The surface covered by the binder was a sheet face rich in aromatic side chains, together with neighbouring loops that offered prolines and charged residues. It belonged to a cold-shock domain (CSD) protein from an uncultured Caudovirales phage, and the sequence used may be just one domain of that protein. The binder was a nanobody of 114 residues.

Target sequence: MSDLEVYSGEVVWFHVEYGYGFITWQKDGVDQPDMFAHFSDIVLEGFKLLKAGQQVTFSLGTNNEGRPKATDIRIVG

Starting nanobody: QVQLQESGGGLVQAGGSLRLSCAASGSTSDIRTMGWYRQAPGKQREFVAISSRTATLDAGSVKGRFTISRDNAKNTVYLQMNSLEPEDTAVYYCNVPDPFGDYWGQGTQVTVSA

Predicted starting complex, target first:
Amino acid sequence: MSDLEVYSGEVVWFHVEYGYGFITWQKDGVDQPDMFAHFSDIVLEGFKLLKAGQQVTFSLGTNNEGRPKATDIRIVG
Amino acid sequence: QVQLQESGGGLVQAGGSLRLSCAASGSTSDIRTMGWYRQAPGKQREFVAISSRTATLDAGSVKGRFTISRDNAKNTVYLQMNSLEPEDTAVYYCNVPDPFGDYWGQGTQVTVSA
Repeated sequence: MSDLEVYSGEVVWFHVEYGYGFITWQKDGVDQPDMFAHFSDIVLEGFKLLKAGQQVTFSLGTNNEGRPKATDIRIVG
Repeated sequence: QVQLQESGGGLVQAGGSLRLSCAASGSTSDIRTMGWYRQAPGKQREFVAISSRTATLDAGSVKGRFTISRDNAKNTVYLQMNSLEPEDTAVYYCNVPDPFGDYWGQGTQVTVSA
């Protein structure tokens, strides 16, 4: 139950005031729809935000509306 | 500015099909993602499907019955809805996420009668 797969992606944009954005990514080399990223899912000390072009890792989850979202988002580049 | 116009809603009997369209106009050159959500009276808005320029994803609750597709040249997204059930009754909204605030259409009503 606890072995969540980790994916890599690149931040497309992130709206600091609204606290969300999108990550472009692939699964097994296949392009996927941009992944929704919310500030509450960012693993970062201090103010949680992303910037366009940052390389990230993340796992998959869903938001309250059932939309796929990134979880455990970590900046790696 | 982006404006979104949905069309294709209506009344259909259970088991039937509808095809929704959403055309984006205005400043459309940077649109990467277009999507569909729905909201029944008194319920929380629910994700239905999204399309980037190259890939699509739909919600598990409609898996296999709804197909999202996109014409990038026209900045138009479609939702083909098959095997409709009364629980699919809702206002269907087109959405374009944006760094400065999402754009939403005014919605198109889909009503599925038993």

All structures and effects on binding described here were computed from predicted complexes, and none was measured. Residues are numbered sequentially along each chain, without an antibody numbering scheme.

In the starting model, the nanobody's CDR1 residue Arg32 lay against target Val12 and formed a salt bridge with Asp34. In CDR2, Ile50 and Ala55 rested on target Pro33, with Ala55 also reaching Gln32, while Leu57 met Pro68. In CDR3, Pro97 sat on target Phe22, Pro99 sat on Trp13 and made a backbone hydrogen bond to His15, and Asp102 hydrogen-bonded to Tyr20. Framework residues Tyr37, Gln44, Arg45 and Phe47 held the target stretch from Asn64 to Pro68. A script chose the binder mutations, and each candidate was built from and compared with the parent sequence, meaning the best design up to that point.

The first candidate was Leu57Asn, and its predicted binding was on a par with that of the parent sequence. Leucine at this CDR2 position had packed against target Pro68, whereas the similarly sized but polar asparagine only grazed Pro33. The leucine contact therefore seemed dispensable, but asparagine offered no advantage and was not kept.

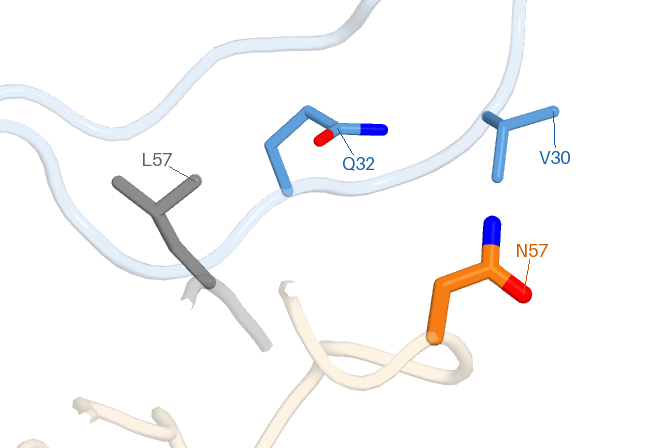
Leu57Asn near target Val30 and Gln32, with the old binder laid onto the new pose, the old side chain in gray, the new one in orange and target residues in blue. These views use one predicted model apiece and draw its polar contacts as dashes; a bond that most other predictions lack is treated as absent in the text.

When Leu57Val was introduced, the complex was predicted to be weaker, and the binder had no reliable placement. Valine is shorter than leucine and branches next to the backbone. Lost reach to target Pro68 was an insufficient explanation, since asparagine had given up that contact without penalty. Shape may have mattered more, and Leu57 stayed.

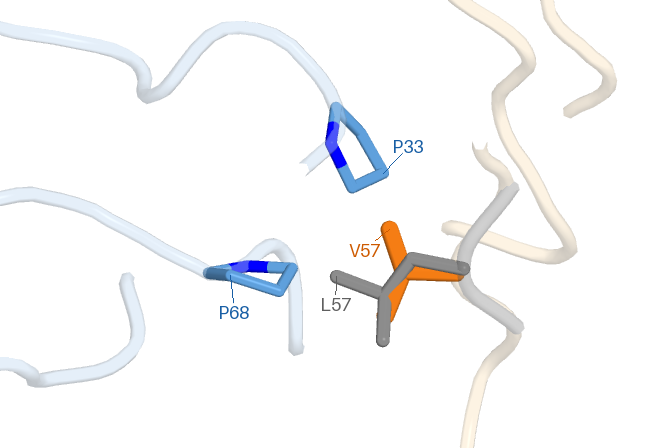
Leu57Val with target Pro33 and Pro68.

Following Pro97Phe, the complex showed improved binding in the prediction. Proline at this CDR3 position had touched only target Phe22. Phenylalanine kept that contact and extended to Tyr20 and Arg67. A broad, flat ring suits exposed aromatic residues and can also lie against an arginine, so fuller coverage of this patch was the likely source of the gain. This candidate became the parent sequence.

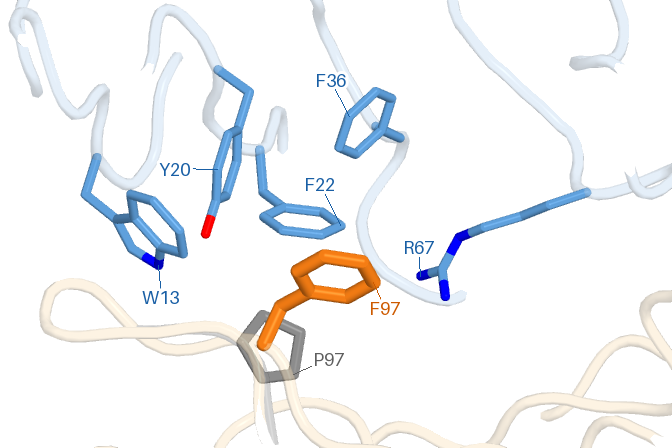
Pro97Phe among target Trp13, Tyr20, Phe22, Phe36 and Arg67.

Ser52Thr/Phe100Met/Gly101Leu produced much weaker predicted binding, with no dependable model of the complex. In the parent sequence, CDR2 residue Ser52 lay against target Pro33. In CDR3, Phe100 had no consistent partner and Gly101 just brushed Tyr20. An added methyl group could have crowded Pro33, or replacing glycine could have restricted the CDR3 backbone. The effects could not be separated, and all three mutations were dropped.

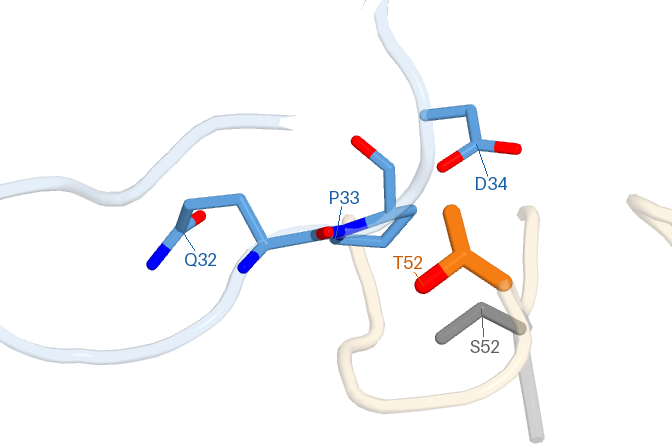
Ser52Thr beside target Gln32, Pro33 and Asp34, with the variant laid onto the earlier design's pose.

For Thr33Val/Ala55Phe/Gly101Lys, the computed result was a large loss relative to the parent sequence, and the binding arrangement became uncertain. CDR1 residue Thr33 had lightly touched target Asp34 and Arg67, Ala55 had fitted against Gln32 and Pro33, and Gly101 had been at the edge of Tyr20. The mutations removed a hydroxyl near charged groups, put a ring where a methyl had sufficed, and replaced a flexible glycine. Any of these might have been costly, and none was retained.

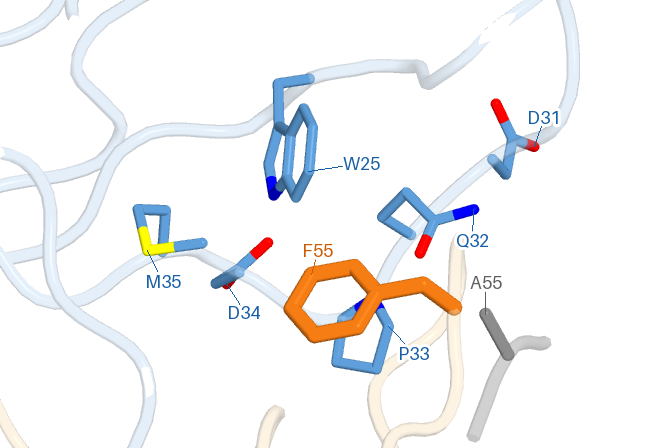
Ala55Phe near target Trp25 and the stretch from Asp31 to Met35, with the variant laid onto the earlier design's pose.

With Arg32His alone, the modelled complex was far weaker and lacked a well-defined orientation. Arginine had done two jobs, packing against target Val12 and pairing its positive charge with Asp34. Histidine is shorter and mostly uncharged at neutral pH, so it probably could not do both. This single mutation pointed to Arg32 as an anchor, and the arginine was kept.

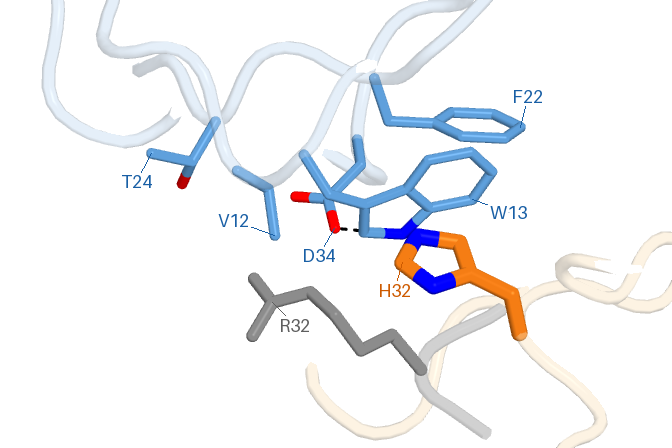
Arg32His with target Val12, Trp13, Phe22, Thr24 and Asp34.

After Thr54Ile/Leu57Asn/Pro99Lys, predicted binding was severely impaired, and the nanobody could not be placed with confidence. CDR2 residue Thr54 had only skimmed target Asp31, while Leu57 in this parent sequence lay on both Pro33 and Pro68. Pro99 had rested on Trp13, a favorable pairing of a rigid ring with an aromatic face that lysine would reproduce poorly. Because Leu57Asn had been neutral earlier, suspicion fell more on the other mutations, though the background had since changed. The candidate was discarded.

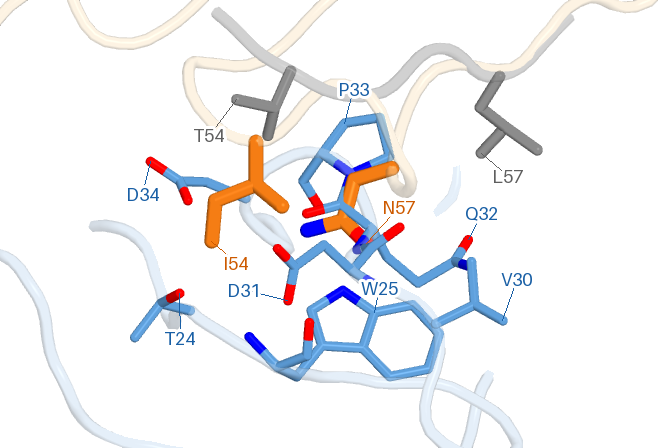
Leu57Asn and Thr54Ile near target Thr24, Trp25 and Val30 through Asp34, with the variant laid onto the earlier design's pose.

Arg32Ser/Ser52Thr/Asp102Asn gave much weaker binding in the calculation, leaving no trustworthy pose. Serine at position 32 had neither the length to cover target Val12 nor the charge to pair with Asp34, which fitted the histidine result. However, the candidate also altered Ser52 against Pro33 and neutralized Asp102, by then only in slight contact with Tyr20. The loss could not be assigned to one position, and the parent sequence stood.

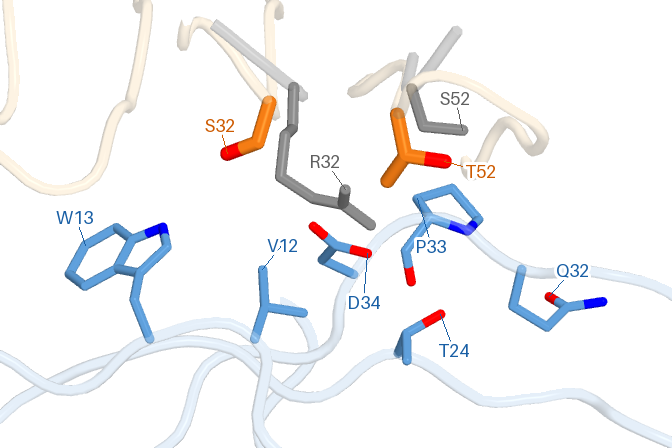
Arg32Ser and Ser52Thr with target Val12, Trp13, Thr24, Gln32, Pro33 and Asp34, the variant laid onto the earlier design's pose.

The next candidate, Leu57Phe/Asp98Asn/Pro99Met, fell far below the parent sequence in predicted binding, and its contacts could not be read reliably. Leu57 had bridged target Pro33 and Pro68, while CDR3 residue Asp98 had grazed Trp13 and Pro99 had packed against it. Methionine is nonpolar but lacks proline's hold on the backbone, so the loop may have lost its shape over Trp13. The other mutations remained possible causes, and none went forward.

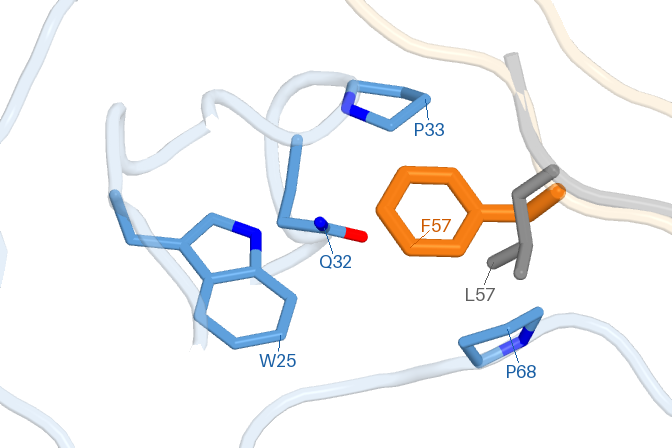
Leu57Phe near target Trp25, Gln32, Pro33 and Pro68, with the variant laid onto the earlier design's pose.

When Asp98Thr was introduced by itself, the complex was expected to be much weaker, and no convincing pose emerged. The aspartate had made only marginal contact with target Trp13, so its contacts did not explain the size of the loss. An effect on CDR3 conformation in this parent sequence was one possibility. The mutation was set aside.

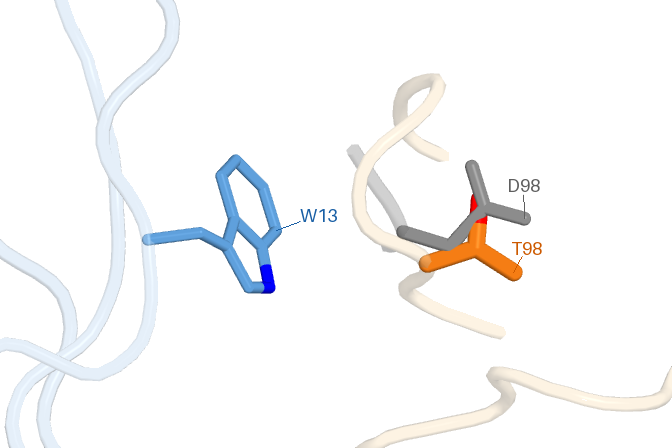
Asp98Thr beside target Trp13, with the variant laid onto the earlier design's pose.

Following Ile50Tyr/Leu57Tyr/Gly101Asn, modelled binding dropped sharply and the position of the nanobody was unresolved. Ile50 had packed against target Pro33 and Arg67, Leu57 against Pro33 and Pro68, and Gly101 had brushed Tyr20. Two tyrosines together may have overfilled the space around Pro33, although this candidate also removed the CDR3 glycine. The parent sequence was unchanged.

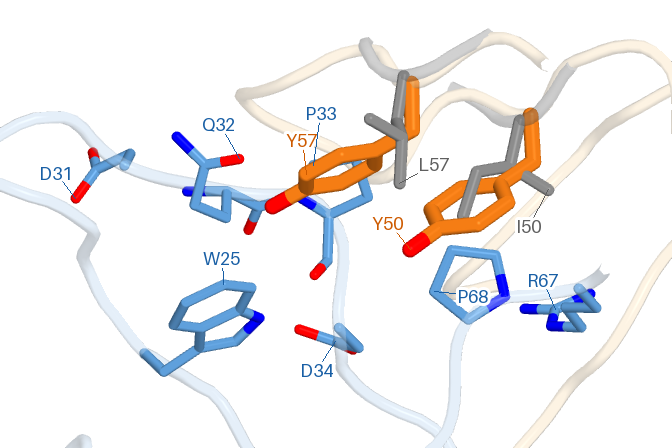
Ile50Tyr and Leu57Tyr with target Trp25, Asp31 through Asp34, Arg67 and Pro68, the variant laid onto the earlier design's pose.

What Leu57Ile/Asp98Arg/Pro99Ser produced was far weaker predicted binding, without a settled interface. Isoleucine brought branching near the backbone, as valine had, to the position facing target Pro33 and Pro68. Arginine reversed the charge at position 98, and serine removed the proline ring from Trp13. This was another loss involving Pro99, but again in the company of other mutations. The set was rejected.

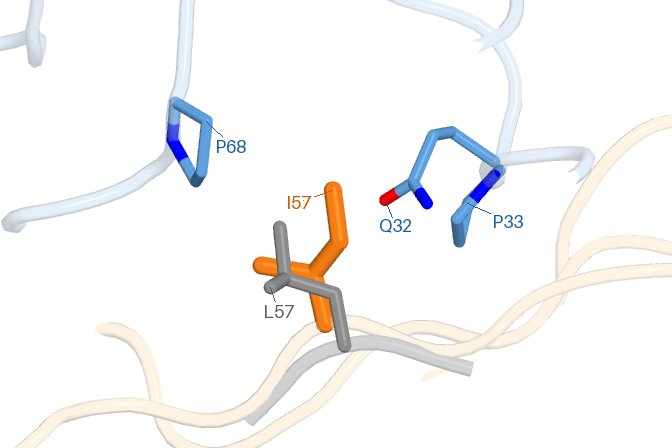
Leu57Ile near target Gln32, Pro33 and Pro68, with the variant laid onto the earlier design's pose.

For Thr33Gln, the prediction was a loss relative to the parent sequence. Threonine had made only light contact with target Asp34 and Arg67, and glutamine gained a hydrogen bond to the Asp34 backbone. Binder Tyr37 shifted its packing from Glu65 to Gly66 and Arg67, and binder Asn95 gained a hydrogen bond to Arg67. Meanwhile, Arg32 lost both its Val12 contact and its salt bridge to Asp34. The long glutamine apparently won its bond at the expense of a more valuable neighbour, and it was not kept.

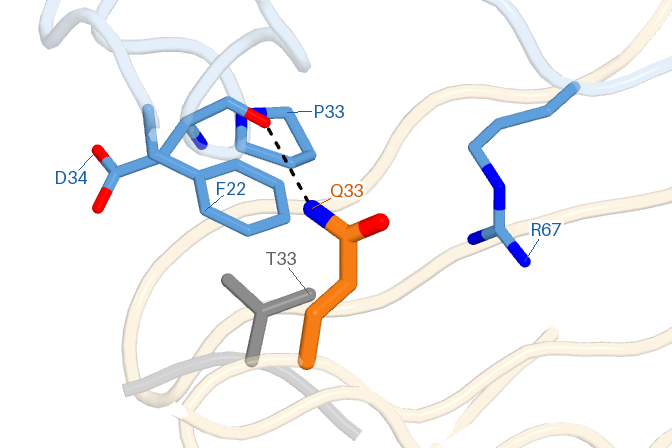
Thr33Gln with target Phe22, Pro33, Asp34 and Arg67.

With Thr56Asp, the computed complex was much weaker and its geometry was uncertain. This CDR2 threonine had scarcely touched target Pro33, so lost packing explained little. The new negative charge may have been unwelcome near a target loop carrying Asp31 and Asp34, or it may have disturbed CDR2 itself. Thr56 remained.

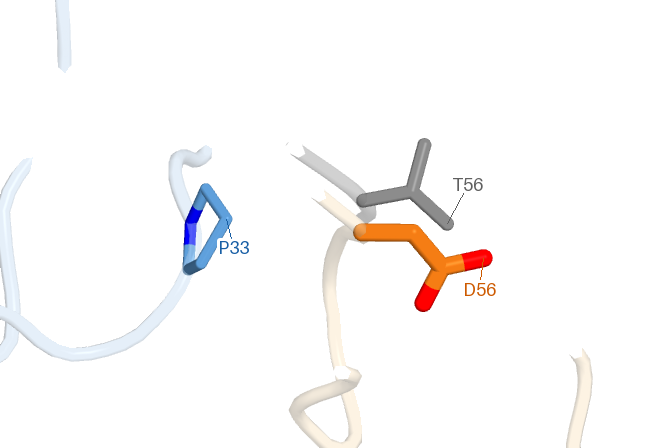
Thr56Asp beside target Pro33.

After Asp102Ser, predicted binding was heavily impaired, and no placement of the binder was secure. The aspartate had hydrogen-bonded to target Tyr20 in the starting design but only grazed it in this parent sequence. That contact did not account for so large an effect, and the carboxylate may have helped to organize CDR3. Asp102 was retained.

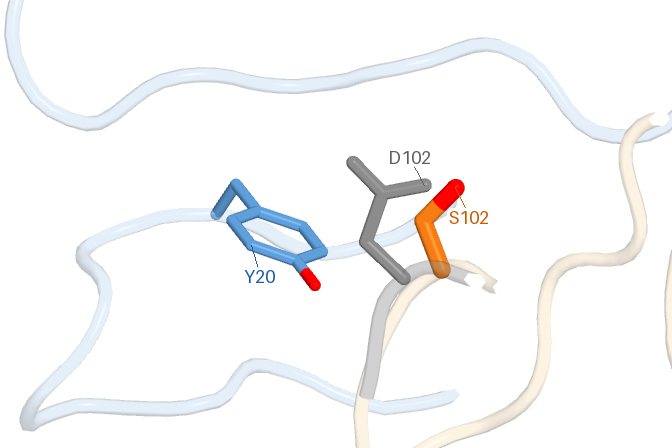
Asp102Ser beside target Tyr20, with the variant laid onto the earlier design's pose.

Thr33Asn/Leu57Tyr/Asp98Phe yielded tighter predicted binding. Where threonine had barely reached the target, Asn33 packed against Asp34 and hydrogen-bonded to both its backbone and its side chain. Asparagine is one methylene shorter than glutamine, which may explain why it fitted while Arg32 kept its contacts. Tyr57 covered Pro33 and Pro68 as leucine had, and Phe98 lightly touched Trp13 and Tyr20, although binder Phe97 lost its contact with Arg67. The new bonds were a plausible source of the gain, but no mutation was tested alone. All three entered the parent sequence.

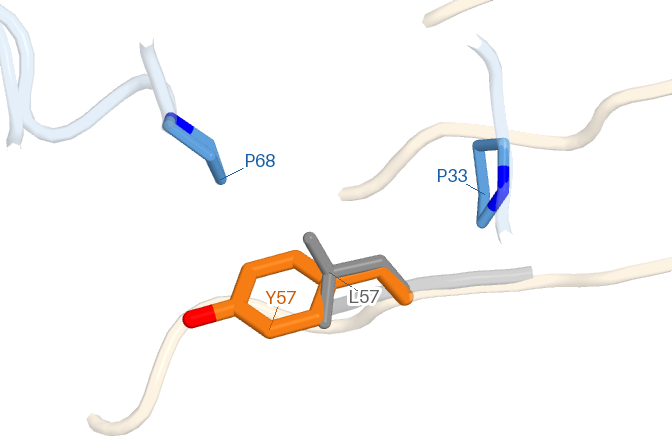
Leu57Tyr with target Pro33 and Pro68.

The Arg32Glu/Ala55Val/Phe97Trp candidate showed a large predicted loss and no credible binding pose. Glutamate placed a negative charge where arginine had paired with target Asp34, probably turning attraction into repulsion. Valine added bulk against Gln32 and Pro33, and tryptophan enlarged a ring that already sat on Tyr20 and Phe22. The outcome agreed with the other Arg32 replacements but could not show whether tryptophan alone would fit. Nothing was carried forward.

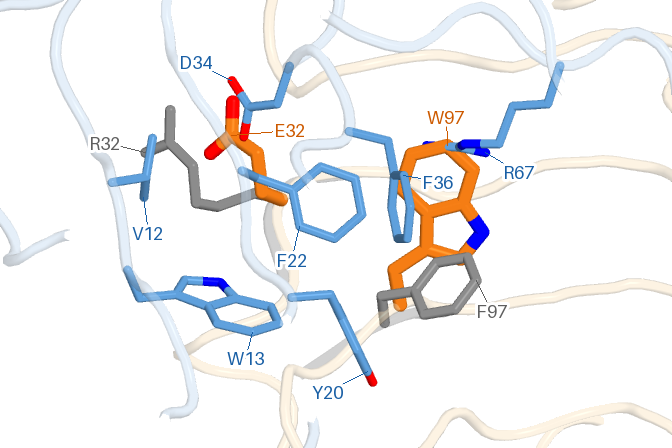
Phe97Trp and Arg32Glu with target Val12, Trp13, Tyr20, Phe22, Asp34, Phe36 and Arg67, the variant laid onto the earlier design's pose.

When Asn33Tyr/Phe98Arg/Phe100Glu was introduced, the complex was predicted to be far weaker, and its structure was in doubt. A bulky tyrosine was unlikely to preserve asparagine's close hydrogen bonding to target Asp34. The two phenylalanines had made only faint contacts, Phe98 with Trp13 and Tyr20 and Phe100 with His15 and Tyr18, but charges there might also have altered CDR3. These mutations were abandoned.

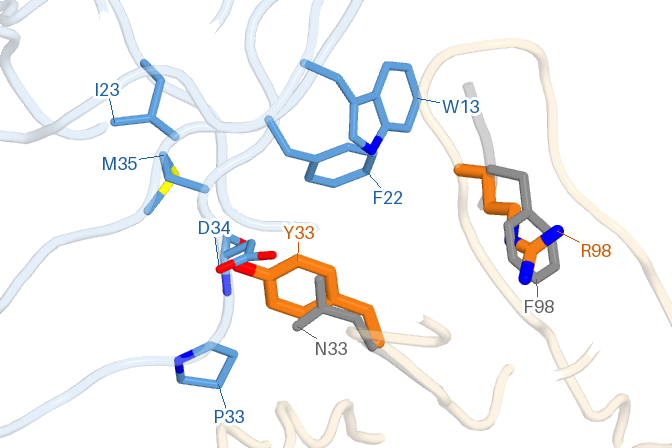
Asn33Tyr and Phe98Arg with target Trp13, Phe22, Ile23, Pro33, Asp34 and Met35, the variant laid onto the earlier design's pose.

Following Ser52Gly/Phe98Thr/Phe100Tyr, the modelled complex showed improved binding. Gly52 only brushed target Pro33, on which serine had packed. Thr98 kept faint contact with Trp13 and Tyr20, and Tyr100 grazed Tyr18 but no longer His15. Binder Asn33 lost its hydrogen bond to the Asp34 side chain, and binder Tyr37 lost its bond to Arg67. The contacts did not explain the gain, which may have come from a more relaxed fit of the loops. Threonine at position 98 had been very costly in an earlier background, so its effect appeared to depend on context. All three mutations were kept.

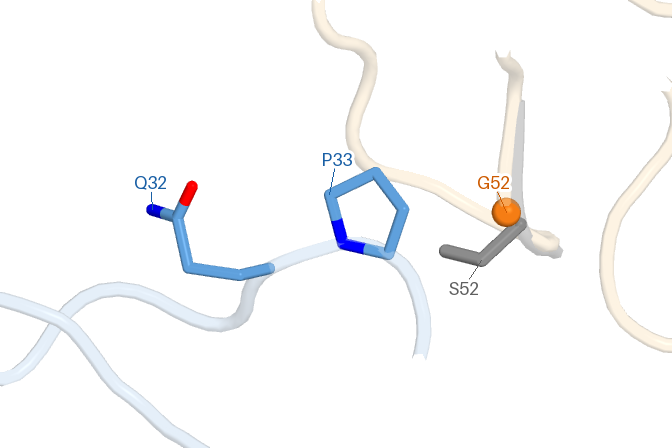
Ser52Gly beside target Gln32 and Pro33.

This last candidate was the best design overall. Relative to the start it carried Thr33Asn/Ser52Gly/Leu57Tyr/Pro97Phe/Asp98Thr/Phe100Tyr, and it was predicted to bind far better, with a confidently modelled interface.

Final nanobody: QVQLQESGGGLVQAGGSLRLSCAASGSTSDIRNMGWYRQAPGKQREFVAISGRTATYDAGSVKGRFTISRDNAKNTVYLQMNSLEPEDTAVYYCNVFTPYGDYWGQGTQVTVSA

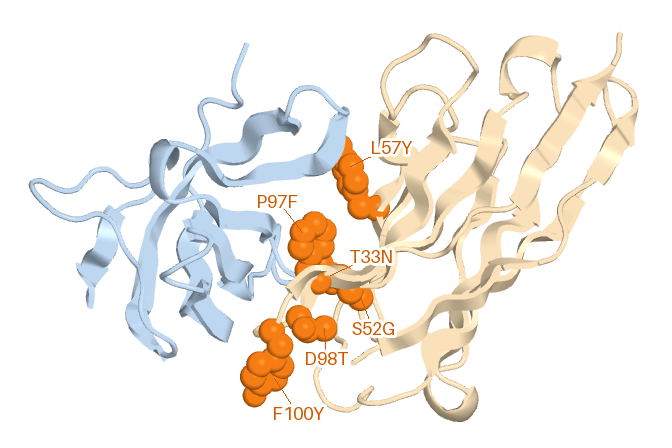
The whole final complex, with the target in pale blue, the binder in pale orange and side chains that differ from the start as orange spheres.

For this target, the predictions favored a long, positive side chain at binder position 32 to span Val12 and Asp34, with a compact amide at 33 bonding to the Asp34 backbone. On the aromatic face they favored phenylalanine at 97, which finally covered Trp13, Tyr20 and Phe22, and every preferred design kept Pro99 on Trp13. Around the target's prolines, the best model used Ile50 and a small Ala55 against Pro33, glycine at 52, and tyrosine at 57 against Pro68. The framework contacts were never tested by mutation, but Tyr37 packed on Glu65, Arg45 formed a salt bridge with it, and Phe47 bonded to its backbone while covering Gly66 through Pro68.

The predictions argued against replacing Arg32 or displacing it with glutamine at 33, and against valine at 57, aspartate at 56 and serine at 102. On weaker evidence from combined mutations, they also discouraged added bulk at 50, 52 and 55 and the replacement of Pro99 or Gly101. Lightly contacting positions such as 98 were not free to vary, and their predicted preferences were best judged in the context of the whole loop.